Student: The target is an S1 RNA-binding domain-containing protein from Coprobacillaceae.

Target sequence: MEHRVKVGDIIDVTITGIQPYGAFASLPDHSSGLIHISEISDKFVRSVESFVHVGESIRVKVIDIDEVTHQAKLSLKAMHSAKESTKRA

Starting nanobody, numbered sequentially like the target: QVQLQESGGGLVQAGGSLRLSCAGSGRLSSSYVYAWFRQAPGKEREFVSSISGMWGDIVYRDSVKGRFTIARDNAANAVYLQMNSLKPEDTAVYYCAAVHFPSLLNYWGQGTQVTVSS

Co-folded model of the target and the binder:
């Protein structure tokens, strides 16, 4: 994908790092993004590491983009139903 | 590059309050996630709270929810941790951290001691 990603896009991203507050990802347009822990599941998430791993390709929705830096806010929960999420809470 | 400086630690009675401050060497940027961690003697460093600079999303460790509040103040070029209803188990060195996109590096301050007496 050569064009810049935009809010609302559903894309595959590669997890590049994990922190207690979320997972960093590389996007297809070579920009960076964060899946905040509140965006992993509708249910309580004890740890980010239980849901994603560095190097994993994962499908997410772009829910916001900073207009200056083009860094993206990403959501995993927007891609999954609540019943799938409850298995890991 | 970012250099972080914590302040506001000290000795306080249980039930008391402290406000920690974290100032950057340059202007704090919306592209950082700012976080507080703490480390008590003989324990591993643990996450306390974070705020995303761009989106304002906040996370708290469960044991501090309702007692601690994280905030960013762009005018003061600072990130704060307001700590209320302090308990002896909150005793630790508190560290401020920032993650700068796209490097994914954590930048750490030197730490500030918080001691809560019973």
């Amino acid at each position: 994908m050569e064009h810049r990603v935009k809010v609302g896009d559903i894309i595959d991203v590669t997890i590049t790092g994990i922190q207690p507050y979320g997972a960093f990802a590389s996007l297809p347009d070579h920009s960076s993004g964060l899946i905040h822990i509140s965006e992993i599941s509708d249910k309580f998430v004890r740890s980010v590491e239980s849901f994603v791993h560095v190097g994993e390709s994962i499908r997410v929705k772009v829910i916001d983009i900073d207009e200056v830096t083009h860094q993206a806010k990403l959501s995993l929960k927007a891609m999954h139903s609540a019943k799938e999420s409850t298995k890991r809470a | 590059q970012v250099q972080l400086q914590e302040s506001g630690g000290g000795l306080v009675q249980a039930g008391g309050s402290l406000r920690l401050s974290c100032a950057g060497s340059g202007r704090l940027s919306s592209s950082y996630v700012y976080a507080w961690f703490r480390q008590a003697p003989g324990k591993e460093r643990e996450f306390v709270s974070s705020i995303s600079g761009m989106w304002g999303d906040i996370v708290y460790r469960d044991s501090v929810k309702g007692r601690f509040t994280i905030a960013r103040d762009n005018a003061a070029n600072a990130v704060y941790l307001q700590m209320n209803s302090l308990k002896p188990e909150d005793t630790a060195v508190y560290y401020c951290a920032a993650v700068h996109f796209p490097s994914l590096l954590n930048y750490w301050g030197q730490g500030t001691q918080v001691t809560v007496s019973s």

Tutor: All structures and effects on binding here are predictions from computer models, not measurements.

Student: What happens with tyrosine in place of the binder's Phe101?

Tutor: Predicted affinity is about the same. This CDR3 ring lies against the target's Phe24 and Gln71. Tyrosine keeps both and reaches Leu34, but its hydroxyl brings no evident benefit. The starting design remains the incumbent.

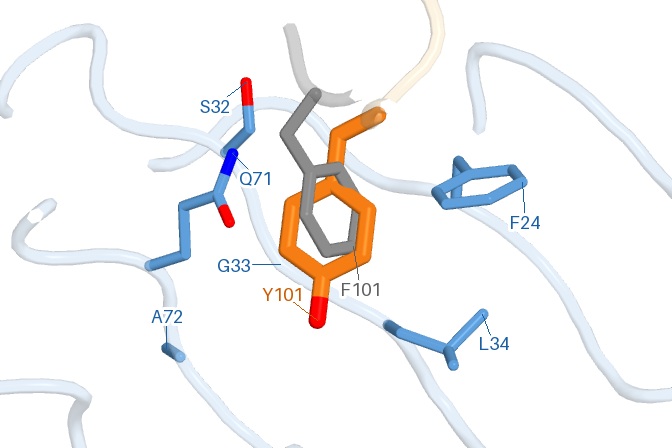
Tyrosine in place of Phe101 near the target's Phe24, Leu34 and Gln71, with the old side chain gray, the new one orange and target residues blue. Here and below, any dashes link polar atoms that lie close in one sampled model; the text counts only contacts that most of the models share.

Student: And serine in place of Asp57, in CDR2?

Tutor: That candidate is predicted to bind more weakly. The aspartate rests against the target's His36 and forms a salt bridge with Lys73. Serine is short and uncharged, and the model finds no reliable way to dock the variant.

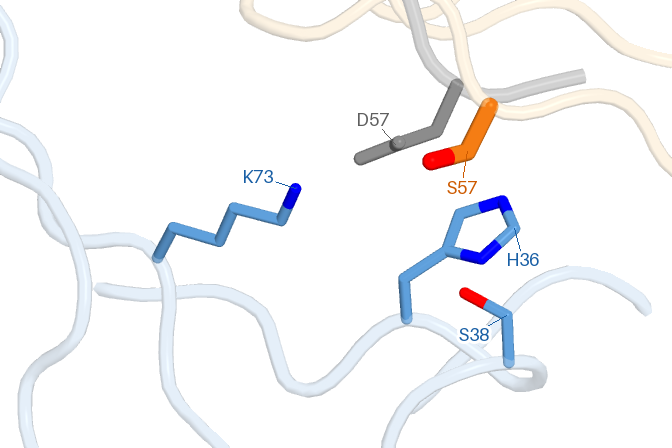
Serine in place of Asp57, with the target's His36, Ser38 and Lys73.

Student: What about tyrosine in place of Asp57?

Tutor: It comes out behind in the prediction, with no dependable binding arrangement. A large ring apparently cannot substitute for a negative charge beside the target's Lys73.

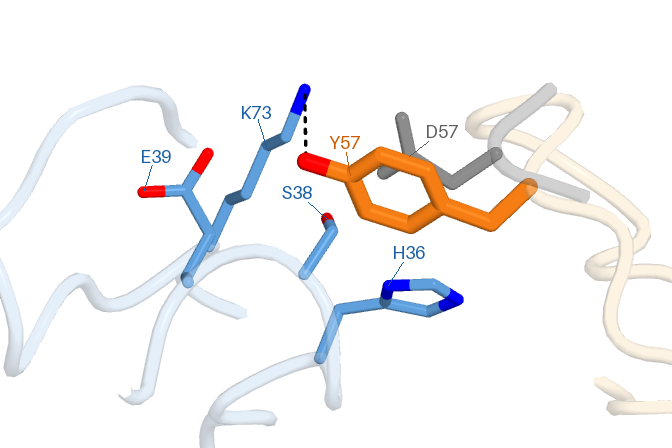
Tyrosine in place of Asp57, with the target's His36, Glu39 and Lys73.

Student: How does aspartate in place of Trp55 fare?

Tutor: Predicted affinity is lower. This CDR2 tryptophan spreads across the target's Asp64, Gln71, Ala72 and Lys73. The variant's placement is uncertain, but aspartate plausibly gives up that broad surface while bringing a like charge near Asp64.

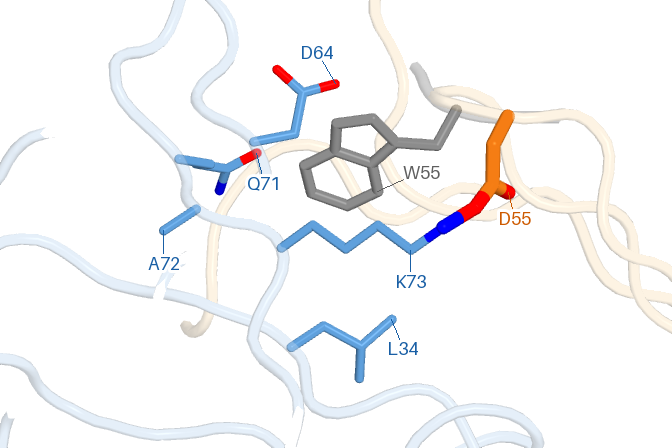
Aspartate in place of Trp55, with the target's Asp64, Gln71, Ala72 and Lys73.

Student: Suppose we combine tyrosine in place of Asp57 with arginine in place of Leu104.

Tutor: The pair is predicted to bind more weakly, and its docking is unresolved. Leu104, in CDR3, normally touches the target's Thr16 and Phe24. Since tyrosine at 57 is already unfavorable alone, we learn little about the arginine.

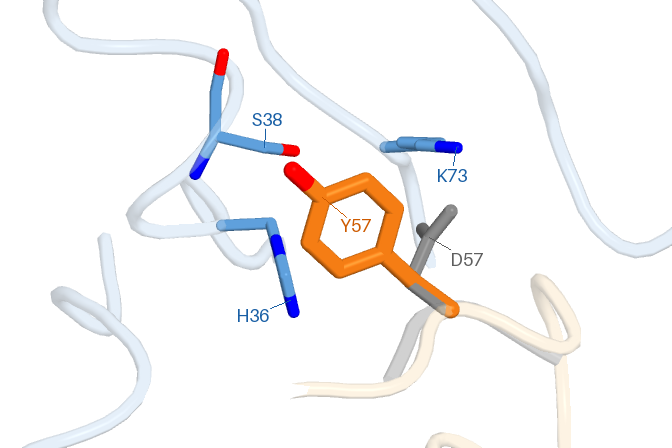
Tyrosine in place of Asp57, overlaid on the incumbent's pose near the target's His36 and Lys73.

Student: What does alanine in place of Val99 do?

Tutor: The prediction hardly moves. Alanine still meets the target's Phe24, while its CDR3 neighbors adjust: Phe101 trades the target's Gln71 for Ala25 and Ser32, and Leu104 leaves Phe24. Those changes may cancel out, and the incumbent stays.

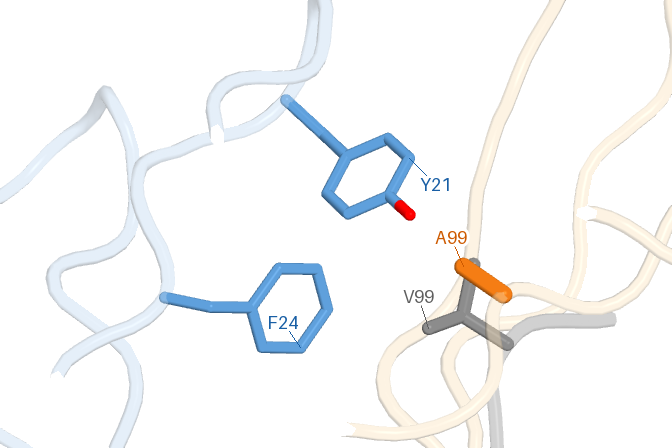
Alanine in place of Val99, with the target's Tyr21 and Phe24.

Student: How about threonine in place of Phe101, plus isoleucine in place of Leu104?

Tutor: They come out roughly level with the incumbent in the prediction and are not kept. Threonine only grazes the target's Phe24, Ser32 and Gln71, isoleucine makes no lasting contact, and the binder's Phe37 loses the target's Pro20. The contacts don't explain why this costs so little.

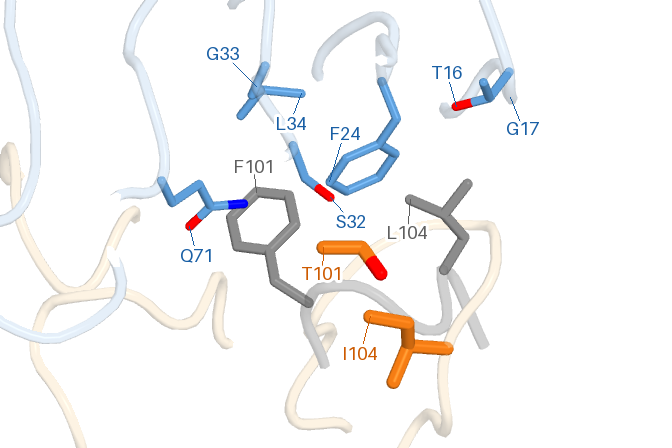
Threonine in place of Phe101 and isoleucine in place of Leu104, with the target's Thr16, Phe24 and Gln71.

Student: And aspartate in place of Pro102?

Tutor: Predicted affinity is higher, making this the new incumbent. The CDR3 proline only brushes the target's Ser32 and Gln71. Aspartate hydrogen-bonds to Ser32, and the binder's Phe101 gains contact with the target's Gly33. A hydrogen-bond acceptor probably suits this polar stretch of strand.

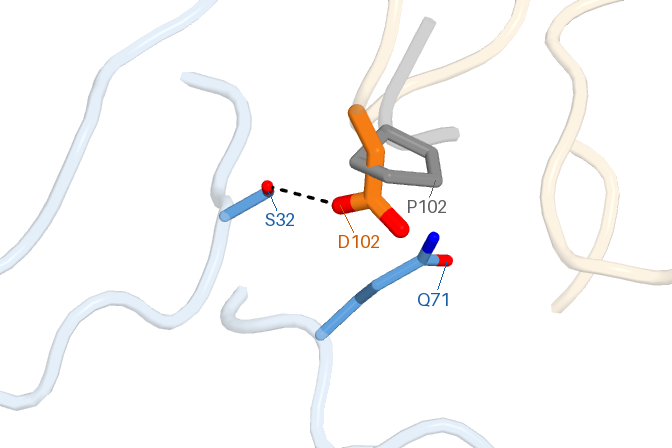
Aspartate in place of Pro102, with the target's Ser32 and Gln71.

Student: What of histidine in place of Ser30, with serine in place of Ile58?

Tutor: There is no clear change in predicted affinity, so neither is kept. Before and after, position 30 in CDR1 skims the target's Asp66, Thr69 and Gln71, while position 58 in CDR2 skims His36.

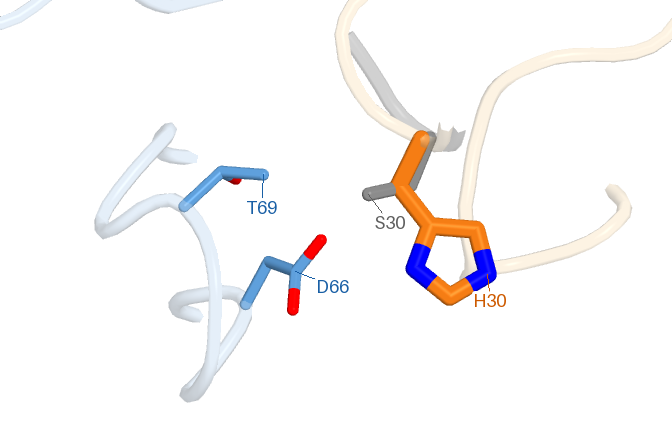
Histidine in place of Ser30, with the target's Asp66 and Thr69.

Student: What follows from arginine in place of Ser50 and methionine in place of Phe101?

Tutor: This candidate falls far behind in the prediction, with no trustworthy docked structure. Ser50, in CDR2, sits against the target's Tyr21, and Phe101 covers Phe24, Gly33, Leu34 and Gln71. A long, charged arginine may crowd Tyr21, but this pair alone cannot separate the two effects.

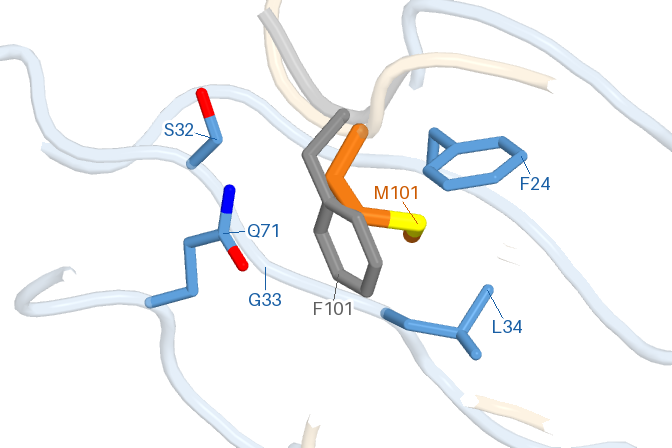
Methionine in place of Phe101, overlaid on the incumbent's pose near the target's Phe24, Leu34 and Gln71.

Student: And phenylalanine in place of Asn106?

Tutor: Predicted binding is essentially unchanged. In the incumbent, this CDR3 asparagine has only slight contact with the target's Gln19. The ring makes fuller contact, but perhaps gains little from a polar partner, and it is not kept.

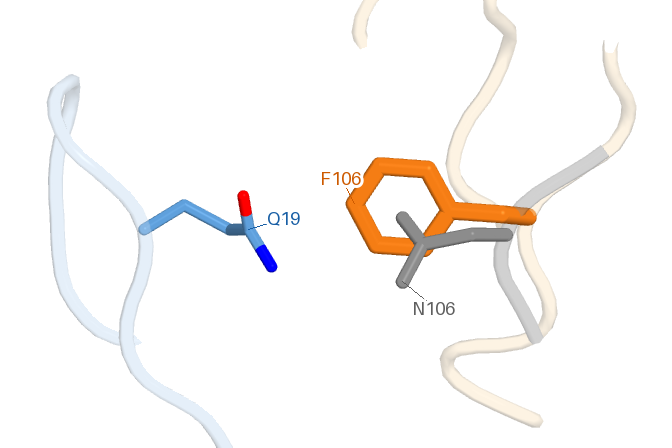
Phenylalanine in place of Asn106, with the target's Gln19.

Student: How does histidine in place of Asp57 do?

Tutor: It is predicted to bind far more weakly, and the model cannot place it with confidence. Serine, tyrosine and histidine differ widely in shape, yet all lack aspartate's negative charge. That suggests the salt bridge to the target's Lys73 anchors the binder.

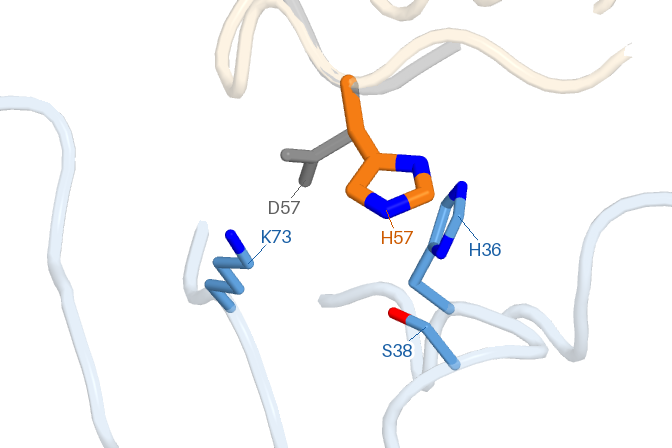
Histidine in place of Asp57, overlaid on the incumbent's pose near the target's His36 and Lys73.

Student: What about glutamine in place of Leu104?

Tutor: It comes out ahead in the prediction and becomes the incumbent. Leucine simply leans on the target's Thr16 and Phe24. Glutamine keeps the Phe24 contact and hydrogen-bonds to Thr16, while the binder's Asp102 gains a hydrogen bond to the target's Gln71. An amide on a flexible stem seems to fit this mixed polar and aromatic patch.

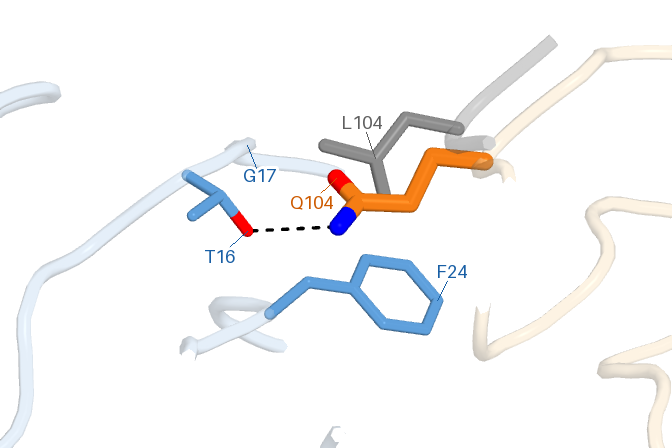
Glutamine in place of Leu104, with the target's Thr16, Gly17 and Phe24.

Student: Now take arginine in place of Ser30, with methionine in place of Phe101.

Tutor: The candidate is predicted to bind more tightly, and both mutations carry forward. Ser30 has no persistent contact in the incumbent, whereas arginine forms a salt bridge with the target's Asp66 and lies along loop residues Val68 and Thr69. Methionine retains phenylalanine's partners: Phe24, Gly33, Leu34 and Gln71. Neither mutation is tested alone, so the credit stays with the pair. Methionine's presence here does make arginine at 50 the likelier cause of the earlier drop.

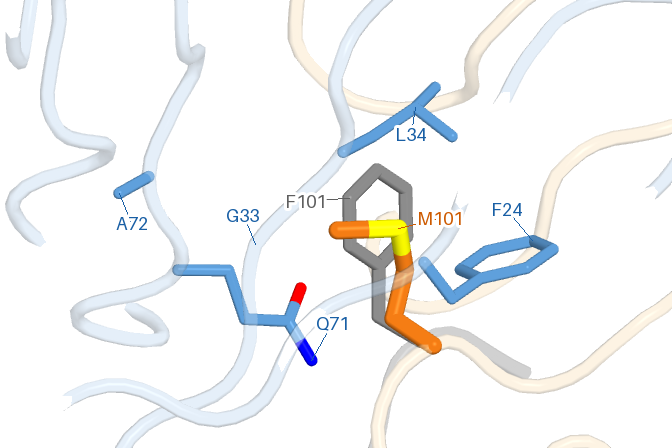
Methionine in place of Phe101, with the target's Phe24, Gly33, Leu34 and Gln71.

Student: And threonine in place of Ile58?

Tutor: Predicted affinity holds steady, and the incumbent stands. Either residue makes only glancing contact with the target's His36, so this side chain probably contributes little.

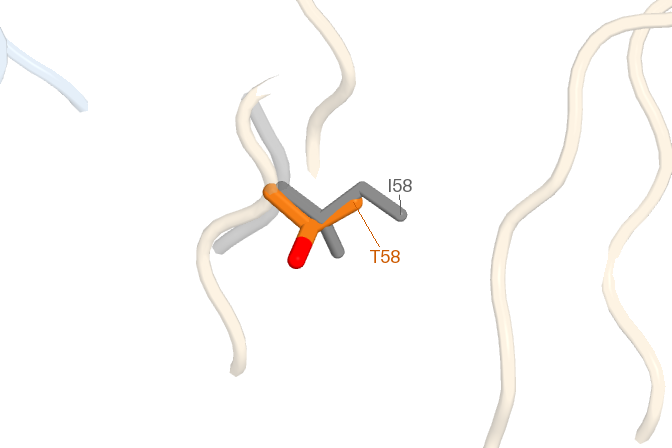
Threonine in place of Ile58, with no target residue close enough to draw.

Student: What happens with histidine in place of Met54?

Tutor: Predicted affinity is higher, and this becomes the incumbent. The CDR2 methionine touches the target's Asp66 and Gln71. Histidine keeps only Asp66, but neighboring Trp55 gains contact with the target's Ile65 and Asp66. The benefit may come from that closer fit, or from having a polar ring beside an acidic residue.

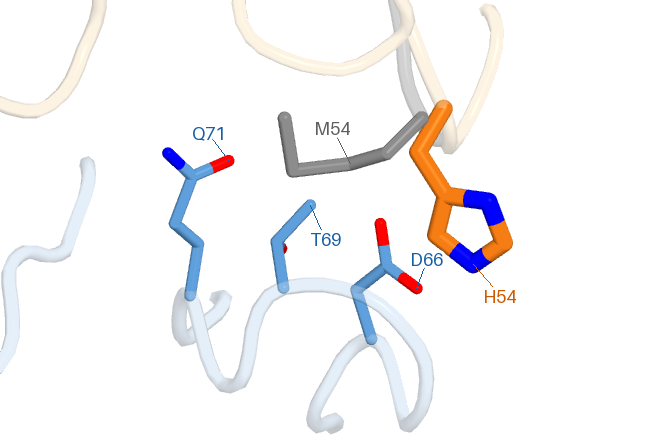
Histidine in place of Met54, with the target's Asp66, Thr69 and Gln71.

Student: And phenylalanine in place of Trp55?

Tutor: The two are about even in the prediction, so tryptophan stays. Phenylalanine loses tryptophan's hydrogen bond to the target's Asp64 but still covers Asp64, Ile65, Asp66, Gln71, Ala72 and Lys73. Together with the aspartate result, this suggests the aromatic surface matters more than that bond.

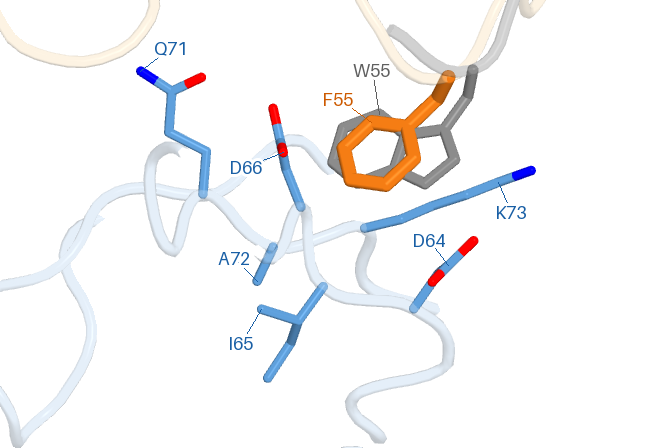
Phenylalanine in place of Trp55, with the target's Asp64, Asp66, Gln71 and Lys73.

Student: Which design is best overall?

Tutor: The one carrying Arg30, His54, Met101, Asp102 and Gln104. It is predicted to bind far more tightly than the starting nanobody, and its interface is modelled with confidence.

Final sequence: QVQLQESGGGLVQAGGSLRLSCAGSGRLSRSYVYAWFRQAPGKEREFVSSISGHWGDIVYRDSVKGRFTIARDNAANAVYLQMNSLKPEDTAVYYCAAVHMDSQLNYWGQGTQVTVSS

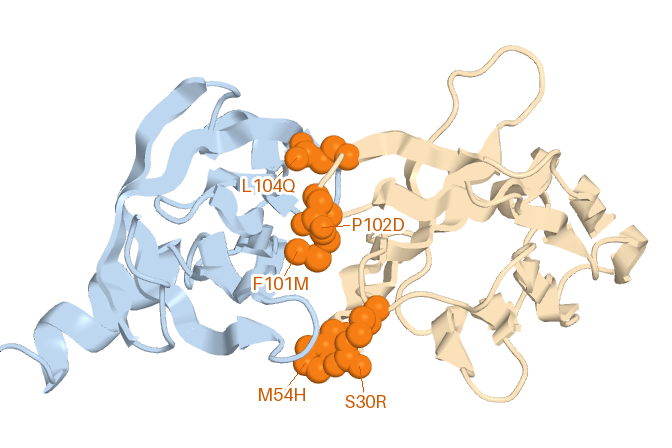
The whole final complex, with the target pale blue, the binder pale orange and side chains that differ from the start as orange spheres.

Student: So what does this target want from a binder?

Tutor: In CDR2, the predictions favor aspartate at 57 for the target's Lys73, an aromatic ring at 55 across the strands bearing Asp64 and Gln71, and histidine at 54 beside Asp66. In CDR3, they favor hydrogen-bonding side chains: Asp102 for the target's Ser32 and Gln71, and Gln104 for Thr16. Arg30, reaching the target's Asp66, is favored together with Met101 over Phe24 and Leu34.

The binder's Val33, Phe37, Phe47 and Val59 provide hydrophobic contact around the target's Pro20 and Tyr21, though no candidate tests them. Positions 58, 99, 101 and 106 appear tolerant. The predictions argue against removing the negative charge at 57, putting aspartate at 55 and, less certainly, replacing the small Ser50 with arginine beside the target's Tyr21.